The target is a bacterial GlcNAc-PI de-N-acetylase.

Target sequence: MPDDGGRPNKRALVISAHPDDSEFGAAGTIALWARQGWEVYYLICTDGSKGSDDPEMTPEKLAPLRREEQRAAVQVVGGKEVFFLEYVDGELEYTPEYARDVVRAIRTIRPYTVFSHDPNQIVRNMFVNHRDHRTAGTVALDAVYPLARNRPTFPELLNEGLEPHSTKEVYLWSASDTNFSVDITDVIDLKLEALSKHASQMAEMAARLDQIRAFWKNEDGRYMENFRRIVIPF

Starting minibinder sequence: SEERRAENIDKVLAFIVAVKNAKSPEEVRRLYNGLSDDVRAVLLEMMVKFVGSQFNIGEFLDEVFARVEKYVLG

A model of the two together, with the target as the first chain:
């Protein structure tokens, strides 16, 4: 394993099912980390192509639009780079192929931290969590442990020069069981700006950023993002 | 009209914030009962849209709608 001179690596990988998922869950945290010198990379697993009920919109038009929206949002928060897989919105399945794609990203980026969806968030009150969120979160966790660490897992990746990697932390946004909070008050306006880049999804809310900022405000007047944080001791 | 819709959306957003800050069940009921039928229709549309979209605001709206369900719709 390469020795980085004793410095902790400052690379993070965000694994999102659809464009915009991490802007809602983690954009403030990502903006803060970027200011602290972190290189934050994104893997967007599906094309988001079914995210419109507008009869004038088609999946073929929406997918490339949402890729550009995601790129713009990443630039707002100071993210390093975004990668897109080509799985179809609403159809994400846990397959060896998809797992291998996620392991490839982890072994390429070699992140200290992975951000993703909480796969245990299934139903809460009247809400049902999207199947792609649960699939992406499940694959992300498996890819972190054990898949990316195990040398014989996906041996074709070794032929690509991609050595095993041990991610040390996971942050799950929109989690059913949160244990970690990040005060994003200093960057709430960056979060809102990043959200506004997803114009196809924000619709009428893009004109109302001042009103929707309250969605992240706590009782003390601070703006917060909440996570399930997992520190892997090994 | 688009002006009427914009006004109704603004009222829904104000209602959401007010419910989050409400101190009692009676206050939540009063806030909801003060909404016109047109504003309530937009509120329902927004509840369905946020649940049905990949746009998950999660805890804040879940808390607000749970309070409305519990204290008003019961």
């Amino acid at each position: 394993m390469p020795d980085d001179g004793g410095r902790p690596n400052k690379r993070a990988l965000v694994i999102s099912a659809h464009p915009d998922d991490s802007e809602f869950g983690a954009a403030g945290t990502i903006a803060l980390w970027a200011r602290q010198g972190w290189e934050v990379y994104y893997l967007i697993c599906t094309d988001g192509s079914k995210g419109s009920d507008d009869p004038e919109m088609t999946p073929e038009k929406l997918a490339p639009l949402r890729r550009e929206e995601q790129r713009a949002a990443v630039q707002v928060v100071g993210g390093k780079e975004v990668f897109f897989l080509e799985y179809v919105d609403g159809e994400l399945e846990y397959t060896p192929e998809y797992a291998r794609d996620v392991v490839r990203a982890i072994r390429t980026i070699r992140p200290y931290t992975v951000f993703s969806h909480d796969p245990n968030q299934i139903v809460r009150n009247m809400f049902v969590n999207h199947r792609d969120h649960r699939t992406a979160g499940t694959v992300a966790l498996d890819a972190v442990y054990p898949l990316a660490r195990n040398r014989p897992t996906f041996p074709e990746l070794l032929n690509e020069g991609l050595e095993p990697h041990s991610t040390k932390e996971v942050y799950l946004w929109s989690a059913s069981d949160t244990n970690f909070s990040v005060d994003i008050t200093d960057v709430i306006d960056l979060k809102l700006e990043a959200l506004s880049k997803h114009a196809s999804q924000m619709a009428e809310m893009a004109a109302r950023l001042d009103q929707i900022r309250a969605f992240w405000k706590n009782e003390d007047g601070r703006y917060m993002e909440n996570f399930r944080r997992i520190v892997i001791p090994f | 009209s688009e002006e009427r819709r914009a006004e109704n959306i603004d009222k829904v957003l104000a209602f959401i914030v007010a419910v989050k800050n409400a101190k009692s069940p009676e206050e939540v009921r009063r806030l909801y009962n003060g909404l016109s039928d047109d504003v309530r229709a937009v509120l329902l549309e927004m509840m369905v849209k946020f649940v049905g979209s990949q746009f998950n605001i999660g805890e804040f709206l879940d808390e607000v709608f749970a309070r409305v369900e519990k204290y008003v719709l019961g």

All structures and binding effects described here are computed rather than measured, and may be mistaken.

## L13A

The starting design serves as the first reference. L13A shortens Leu13 in binder helix 1, which rests against target Met205, Arg208, Gln211 and Ile212. In our computational screen, the substitution is predicted to weaken binding greatly. The mutant cannot be placed on the target with confidence. Alanine is probably too small to cover the largely nonpolar surface that leucine spans.

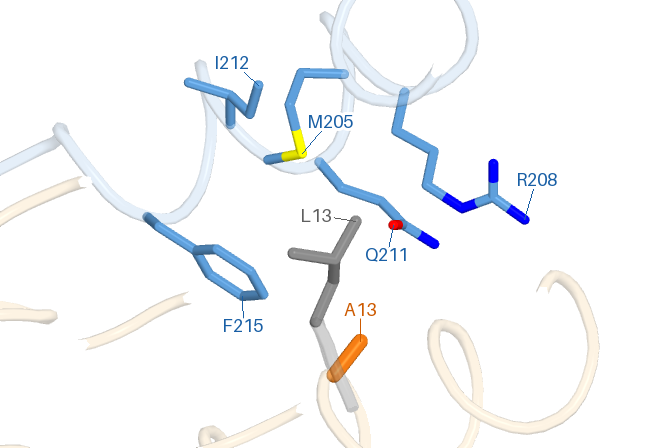
L13A beside target Met205, Arg208, Gln211 and Ile212, with the old side chain in gray, the new one in orange and target residues in blue. In every panel, a dashed line is a polar contact in that particular model; the description keeps to bonds found in a majority of the models.

## L13P/M47V

This mutant replaces the same leucine with proline and shortens Met47 in binder helix 3, which touches target Met126. The L13P/M47V variant shows much poorer predicted binding. Again, no reliable bound arrangement emerges. Losing the leucine may be enough, and proline also tends to disrupt helices, but the share due to M47V cannot be separated.

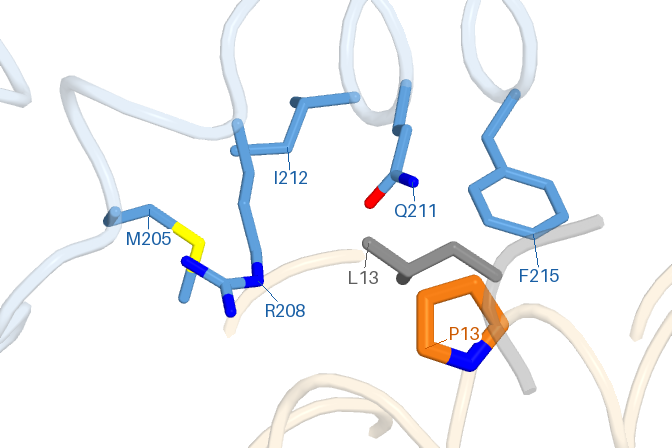
L13P with target Met205, Arg208, Gln211 and Ile212.

## F55S/E63D

F55S/E63D alters binder Phe55, a loop residue lying against target Phe24, and Glu63 in binder helix 4, which has no lasting target contact. The mutant is predicted to be a stronger hit than the reference, and both substitutions are carried forward.

Binder Ser55 only grazes target Phe127, while Asp63 forms a salt bridge with target Arg124 and a hydrogen bond to Asn125. The binder also shifts, bringing its Val17 and Lys20 against target Ala214, Phe215 and Lys217 at the cost of some helix 4 packing. The new polar contacts may account for the gain, or removing the ring may let the binder settle differently; neither substitution is tested alone.

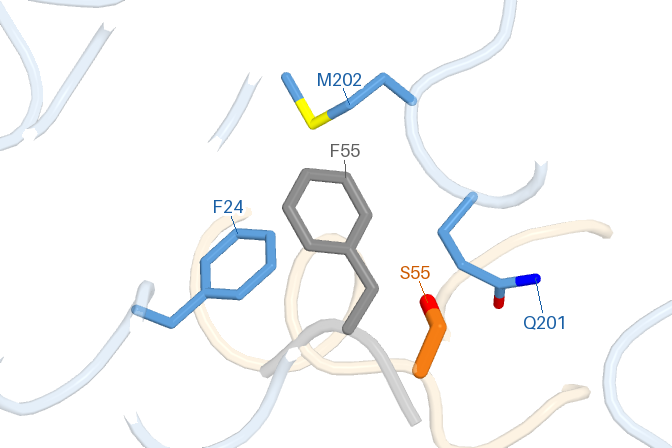
F55S with target Phe24, Gln201 and Met202.

## E59S

E59S removes a charge from binder helix 4, where Glu59 engages target Arg124 through a salt bridge and a backbone hydrogen bond and leans on target Phe127. Carrying E59S, the binder is expected to attach less firmly. It adopts a different pose, with its Ser59 against target Trp216. The long glutamate side chain may help position helix 4 along the target loop.

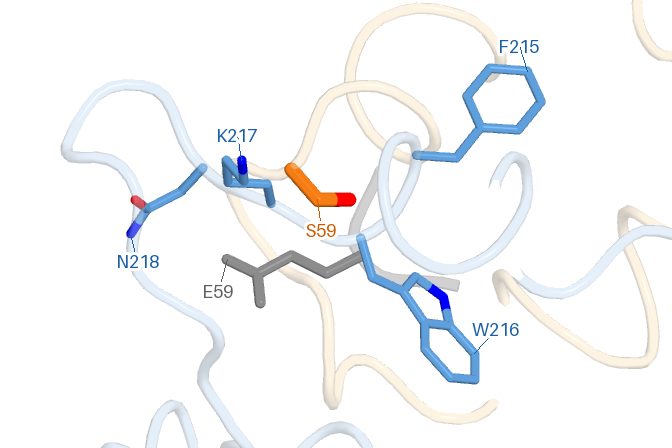
E59S near target Phe215, Trp216, Lys217 and Asn218, with the old binder superimposed on the new pose.

## K49I

K49I replaces Lys49 in binder helix 3, which makes only marginal contact with target Ala203. It yields a binder predicted to grip the target far less firmly than the reference. The binder docks differently, with its Ile49 on target Phe24. An exposed hydrophobic side chain might favor a competing arrangement, but the lysine's faint contact does not explain so large a loss.

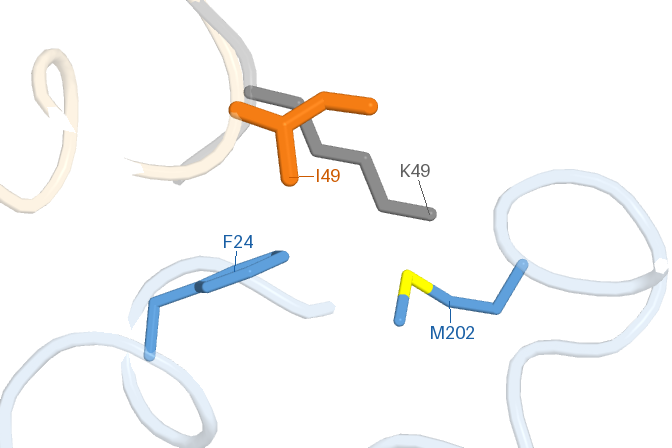
K49I near target Phe24 and Met202, with the old binder superimposed on the new pose.

## N56Y

N56Y enlarges Asn56 in binder helix 4, which hydrogen-bonds to target Asp20 and Asp21 and sits against Phe24. The substitution leaves the modelled hold on the target looser than that of the reference. Binder Tyr56 touches target Asp20 and Phe24 without the hydrogen bonds, and binder Glu59 loses its salt bridge. A compact amide that donates hydrogen bonds probably suits this acidic site better than a ring does.

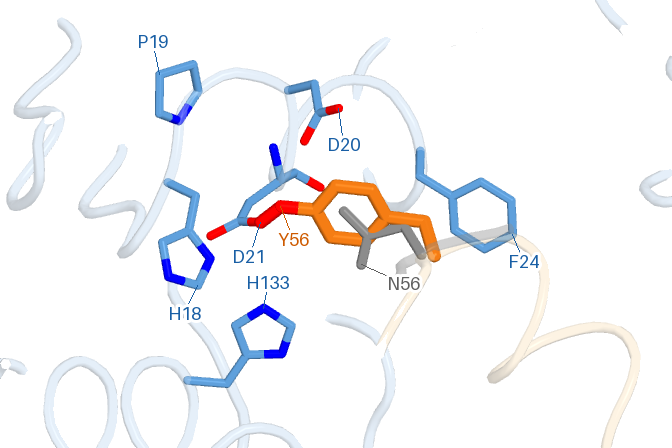
N56Y with target Asp20, Asp21, Phe24 and His133.

## N56P/F60V

Here the same asparagine becomes proline, while binder Phe60, a helix turn away and in contact with target Phe215, becomes valine. In the screen, N56P/F60V is predicted to weaken binding. Binder Pro56 and Val60 still meet target Phe24 and Phe215, respectively, but the hydrogen bonds to the target aspartates disappear. Their loss is the likely cause, as with tyrosine, although a contribution from F60V cannot be excluded.

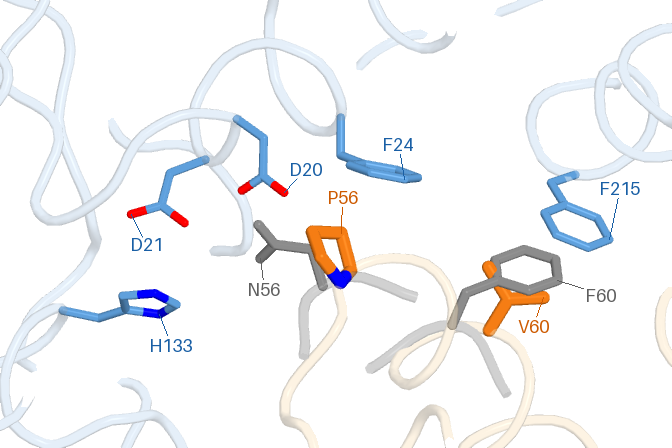
N56P/F60V with target Asp20, Asp21, Phe24 and Phe215.

## D10I/E69L

D10I/E69L makes two acidic binder positions hydrophobic. Asp10 in helix 1 has a salt bridge with target Arg208 and a backbone hydrogen bond with target Gln211, whereas Glu69 in helix 4 merely brushes target Met126. The variant shows essentially unchanged predicted binding and is not adopted.

Binder Ile10 scarcely reaches the aspartate's former partners, but binder Leu69 and Val51 now settle on target Met126. Added nonpolar packing may offset the lost salt bridge, though the pair does not reveal the separate effects.

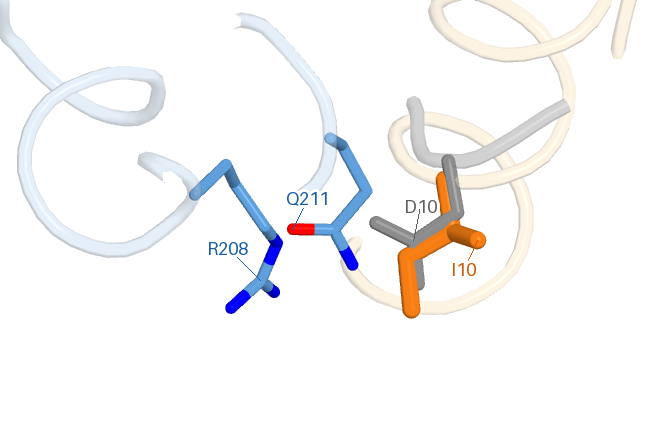
D10I with target Arg208 and Gln211.

## D10L

D10L changes only binder Asp10, the partner of target Arg208 and Gln211. The mutant is a weaker predicted hit than the reference. Leucine lies against both target residues, but the salt bridge and hydrogen bond are gone, and contacts around target Met126 rearrange. This suggests that a complementary charge is worth more here than hydrophobic contact, consistent with some compensation by E69L in the preceding mutant.

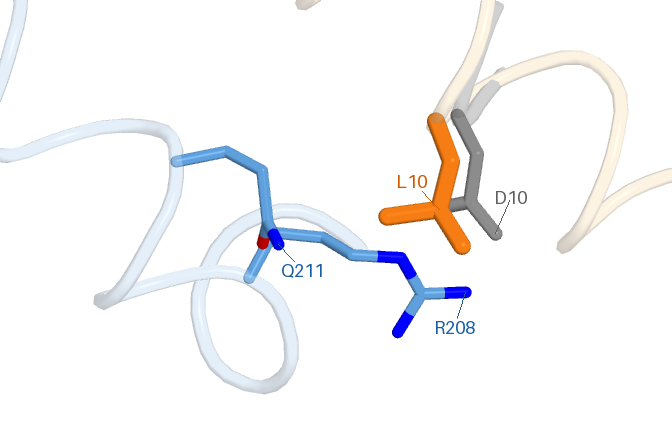
D10L with target Arg208 and Gln211.

## D62N

D62N neutralizes Asp62 in binder helix 4. This residue nestles against the target loop, hydrogen-bonding to its Asn125 and to the backbone of its Met126 and Phe127. The substitution leaves the computed hold on the target tighter, and the mutant becomes the reference.

Binder Asn62 now hydrogen-bonds to the backbone of target Arg124 as well as Met126 and Phe127, although binder Ile16 loses contact with target Phe215. A carboxylate only accepts hydrogen bonds, whereas an amide also donates them, which probably makes asparagine a better match for exposed backbone.

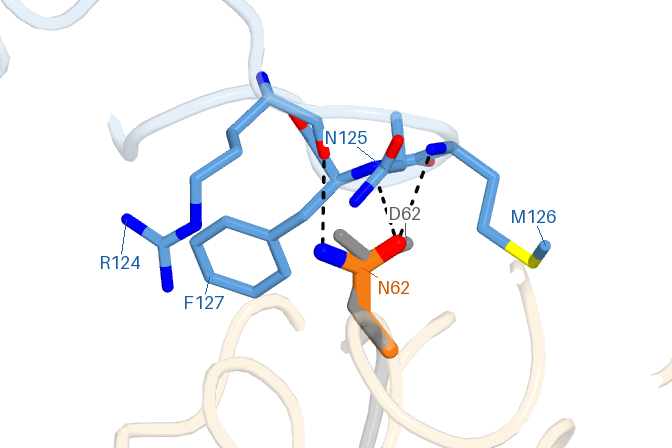
D62N with target Arg124, Asn125, Met126 and Phe127.

## E59P/F60V

E59P/F60V changes neighbors in binder helix 4: Glu59, which pairs with target Arg124 and touches Phe127, and Phe60, which rests on target Phe215. Carrying both, the binder is predicted to attach less firmly.

Binder Val60 reaches target Phe24, Phe215 and Trp216, but Pro59 retains only target Phe127. Binder Gln54 and Asn62 also lose hydrogen bonds to the backbone of target Val128 and Met126, respectively. Proline may disturb the fit along this loop, although its effect is not isolated.

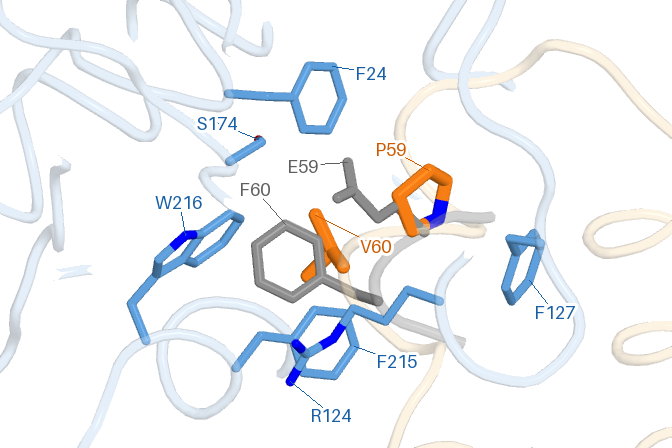
E59P/F60V with target Phe24, Arg124, Phe127, Phe215 and Trp216.

## Q54N/A66I

Q54N shortens binder loop residue Gln54, which lies against target Phe127 and His130 and hydrogen-bonds to the Val128 backbone. A66I enlarges Ala66 in binder helix 4, beside target Asn125. Together they yield a binder expected to grip far less firmly than the reference.

Binder Asn54 keeps only the contact with target Phe127. Binder Ile66 extends to target Met126, from which binder Asn62 disengages. The shorter amide probably cannot reach the target backbone, and isoleucine may crowd the loop; either or both could be responsible.

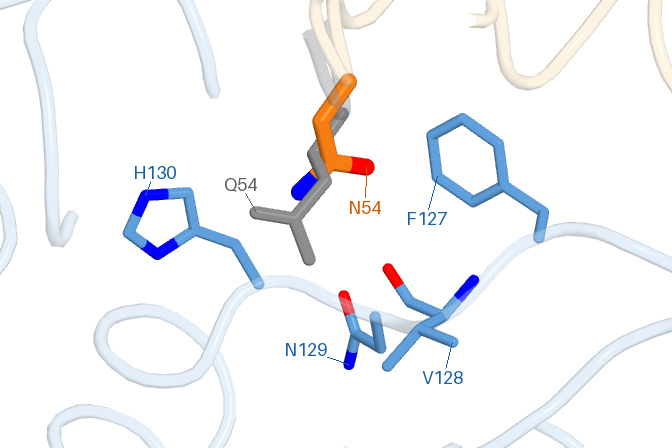
Q54N with target Phe127, Val128, Asn129 and His130.

## Q54G

Q54G removes the side chain with which binder Gln54 reaches target Phe127, Val128 and His130. Our screen predicts that it weakens binding. Glycine retains only a glancing contact with target His130, supporting the inference that the length and amide of glutamine matter. The loss is smaller than for Q54N/A66I, which hints that A66I carries a cost of its own.

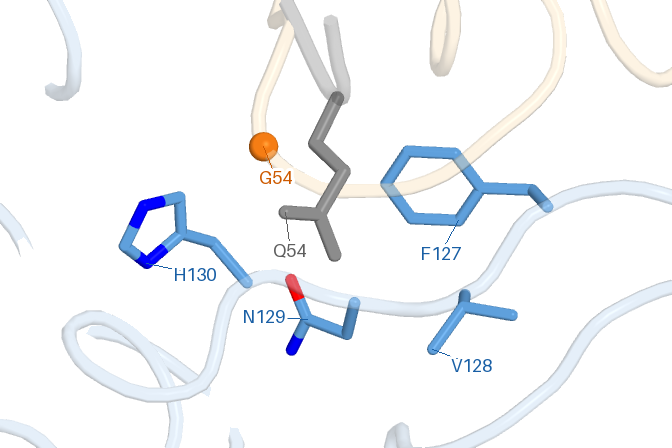
Q54G with target Phe127, Val128, Asn129 and His130.

## R5G/E59D

R5G/E59D alters Arg5 in binder helix 1, only lightly in contact with target Glu204 in this reference, and binder Glu59, which spans target Arg124 and Phe127. The variant shows far poorer computed binding.

Binder Gly5 stays marginal, while Asp59 keeps the salt bridge to target Arg124 but loses the packing, and the pose shifts. Charge alone may therefore be insufficient at position 59. Glycine could also destabilize helix 1, so the cause remains ambiguous.

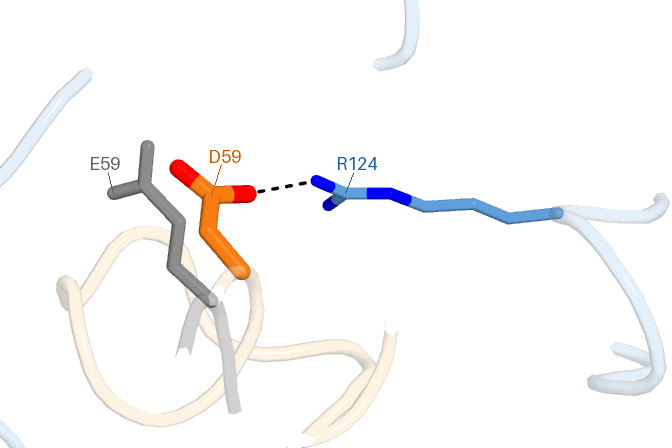
E59D near target Arg124, with the old binder superimposed on the new pose.

## N56R

N56R introduces a positive charge at binder Asn56, the hydrogen-bond partner of target Asp20 and Asp21. The mutant is predicted to be a much weaker hit than the reference. Instead of pairing with the aspartates, arginine lies against target Phe24 and His133 and hydrogen-bonds to the histidine. It is probably too long for the site. Tyrosine, proline and arginine all forfeit the same hydrogen bonds, suggesting that their geometry matters more than opposite charge.

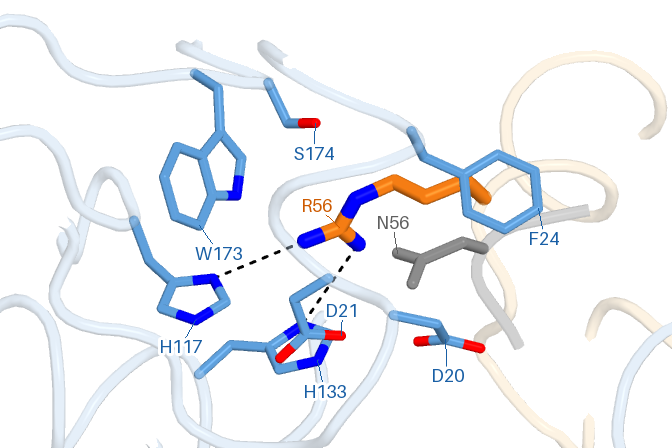
N56R with target Asp20, Asp21, Phe24 and His133.

## I57T/E59D

I57T/E59D places a polar residue at Ile57 of binder helix 4, which contacts target Phe24 and Met205, and again shortens binder Glu59 beside target Arg124 and Phe127. With these substitutions, the binder is expected to attach far less firmly.

It takes a different pose, with its Thr57 on target Trp216, Met224 and Glu225 and its Asp59 just reaching target Asn218. Loss of a hydrophobic anchor is plausible, but both mutants containing E59D fare very poorly, so I57T cannot be assigned the blame.

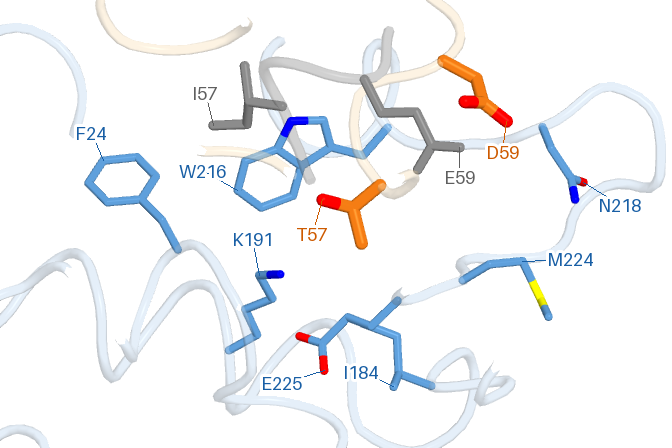
I57T/E59D near target Trp216, Asn218, Met224 and Glu225, with the old binder superimposed on the new pose.

## F60V/V64E

F60V/V64E changes two residues a turn apart in binder helix 4: Phe60, which touches target Phe215, and Val64, which has no persistent target contact. The pair yields a binder predicted to grip more firmly than the reference, and both substitutions are retained.

Binder Val60 fits among target Phe24, Phe215 and Trp216, and binder Glu64, Ile16 and Val17 all gain contact with target Phe215. The improvement comes even though binder Glu59 loses its salt bridge with target Arg124. The smaller valine may let the helices seat more closely on these rings. However, F60V also occurs in two weaker mutants, each containing a proline, and V64E is never tested alone, so the credit belongs to the pair.

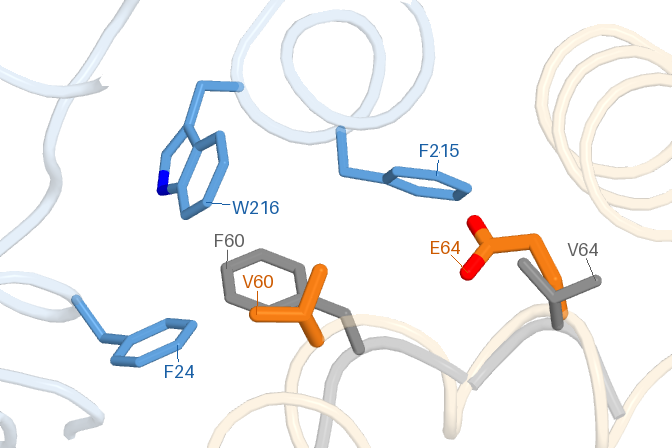
F60V/V64E with target Phe24, Phe215 and Trp216.

## The preferred design and its interface

The best design overall carries F55S/F60V/D62N/E63D/V64E and is predicted to bind far more strongly than the starting minibinder.

Final sequence: SEERRAENIDKVLAFIVAVKNAKSPEEVRRLYNGLSDDVRAVLLEMMVKFVGSQSNIGEVLNDEFARVEKYVLG

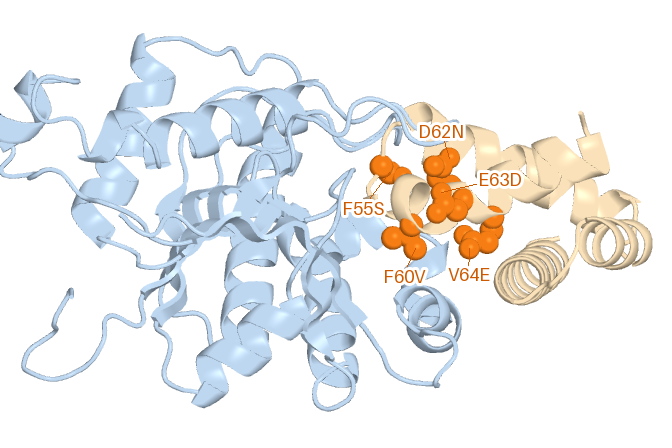
The whole final complex, with the target in pale blue, the binder in pale orange and the side chains that differ from the start as orange spheres.

The predictions favor a binder that covers the target's nonpolar surfaces with well-fitted aliphatic side chains. On helix 1, this means leucine at position 13 against target Met205, Arg208 and Gln211, supported by aspartate at 10 opposite the arginine. On helix 4, isoleucine at 57 meets target Phe24, Met202 and Met205, while valine at 60, in combination with glutamate at 64, suits the aromatic surface around target Phe215.

Along the target's loops, the predictions favor polar side chains of the appropriate reach. Binder Gln54 bonds to the target Val128 backbone, binder Asn56 to target Asp20 and Asp21, and binder Asn62 to the backbone of target Arg124, Met126 and Phe127. Aspartate at binder position 63, introduced with serine at 55, complements target Arg124 and Asn125. Glutamate remains preferred at 59, where it ultimately contacts target Phe127 and Ser174, so its value probably extends beyond a salt bridge.

The predictions disfavor trimming binder positions 13, 54 or 59, replacing the asparagine at 56, and introducing leucine at 10 or isoleucine at 49. Helical prolines, glycine at 5, threonine at 57 and isoleucine at 66 also appear only in weaker mutants, although always alongside another substitution.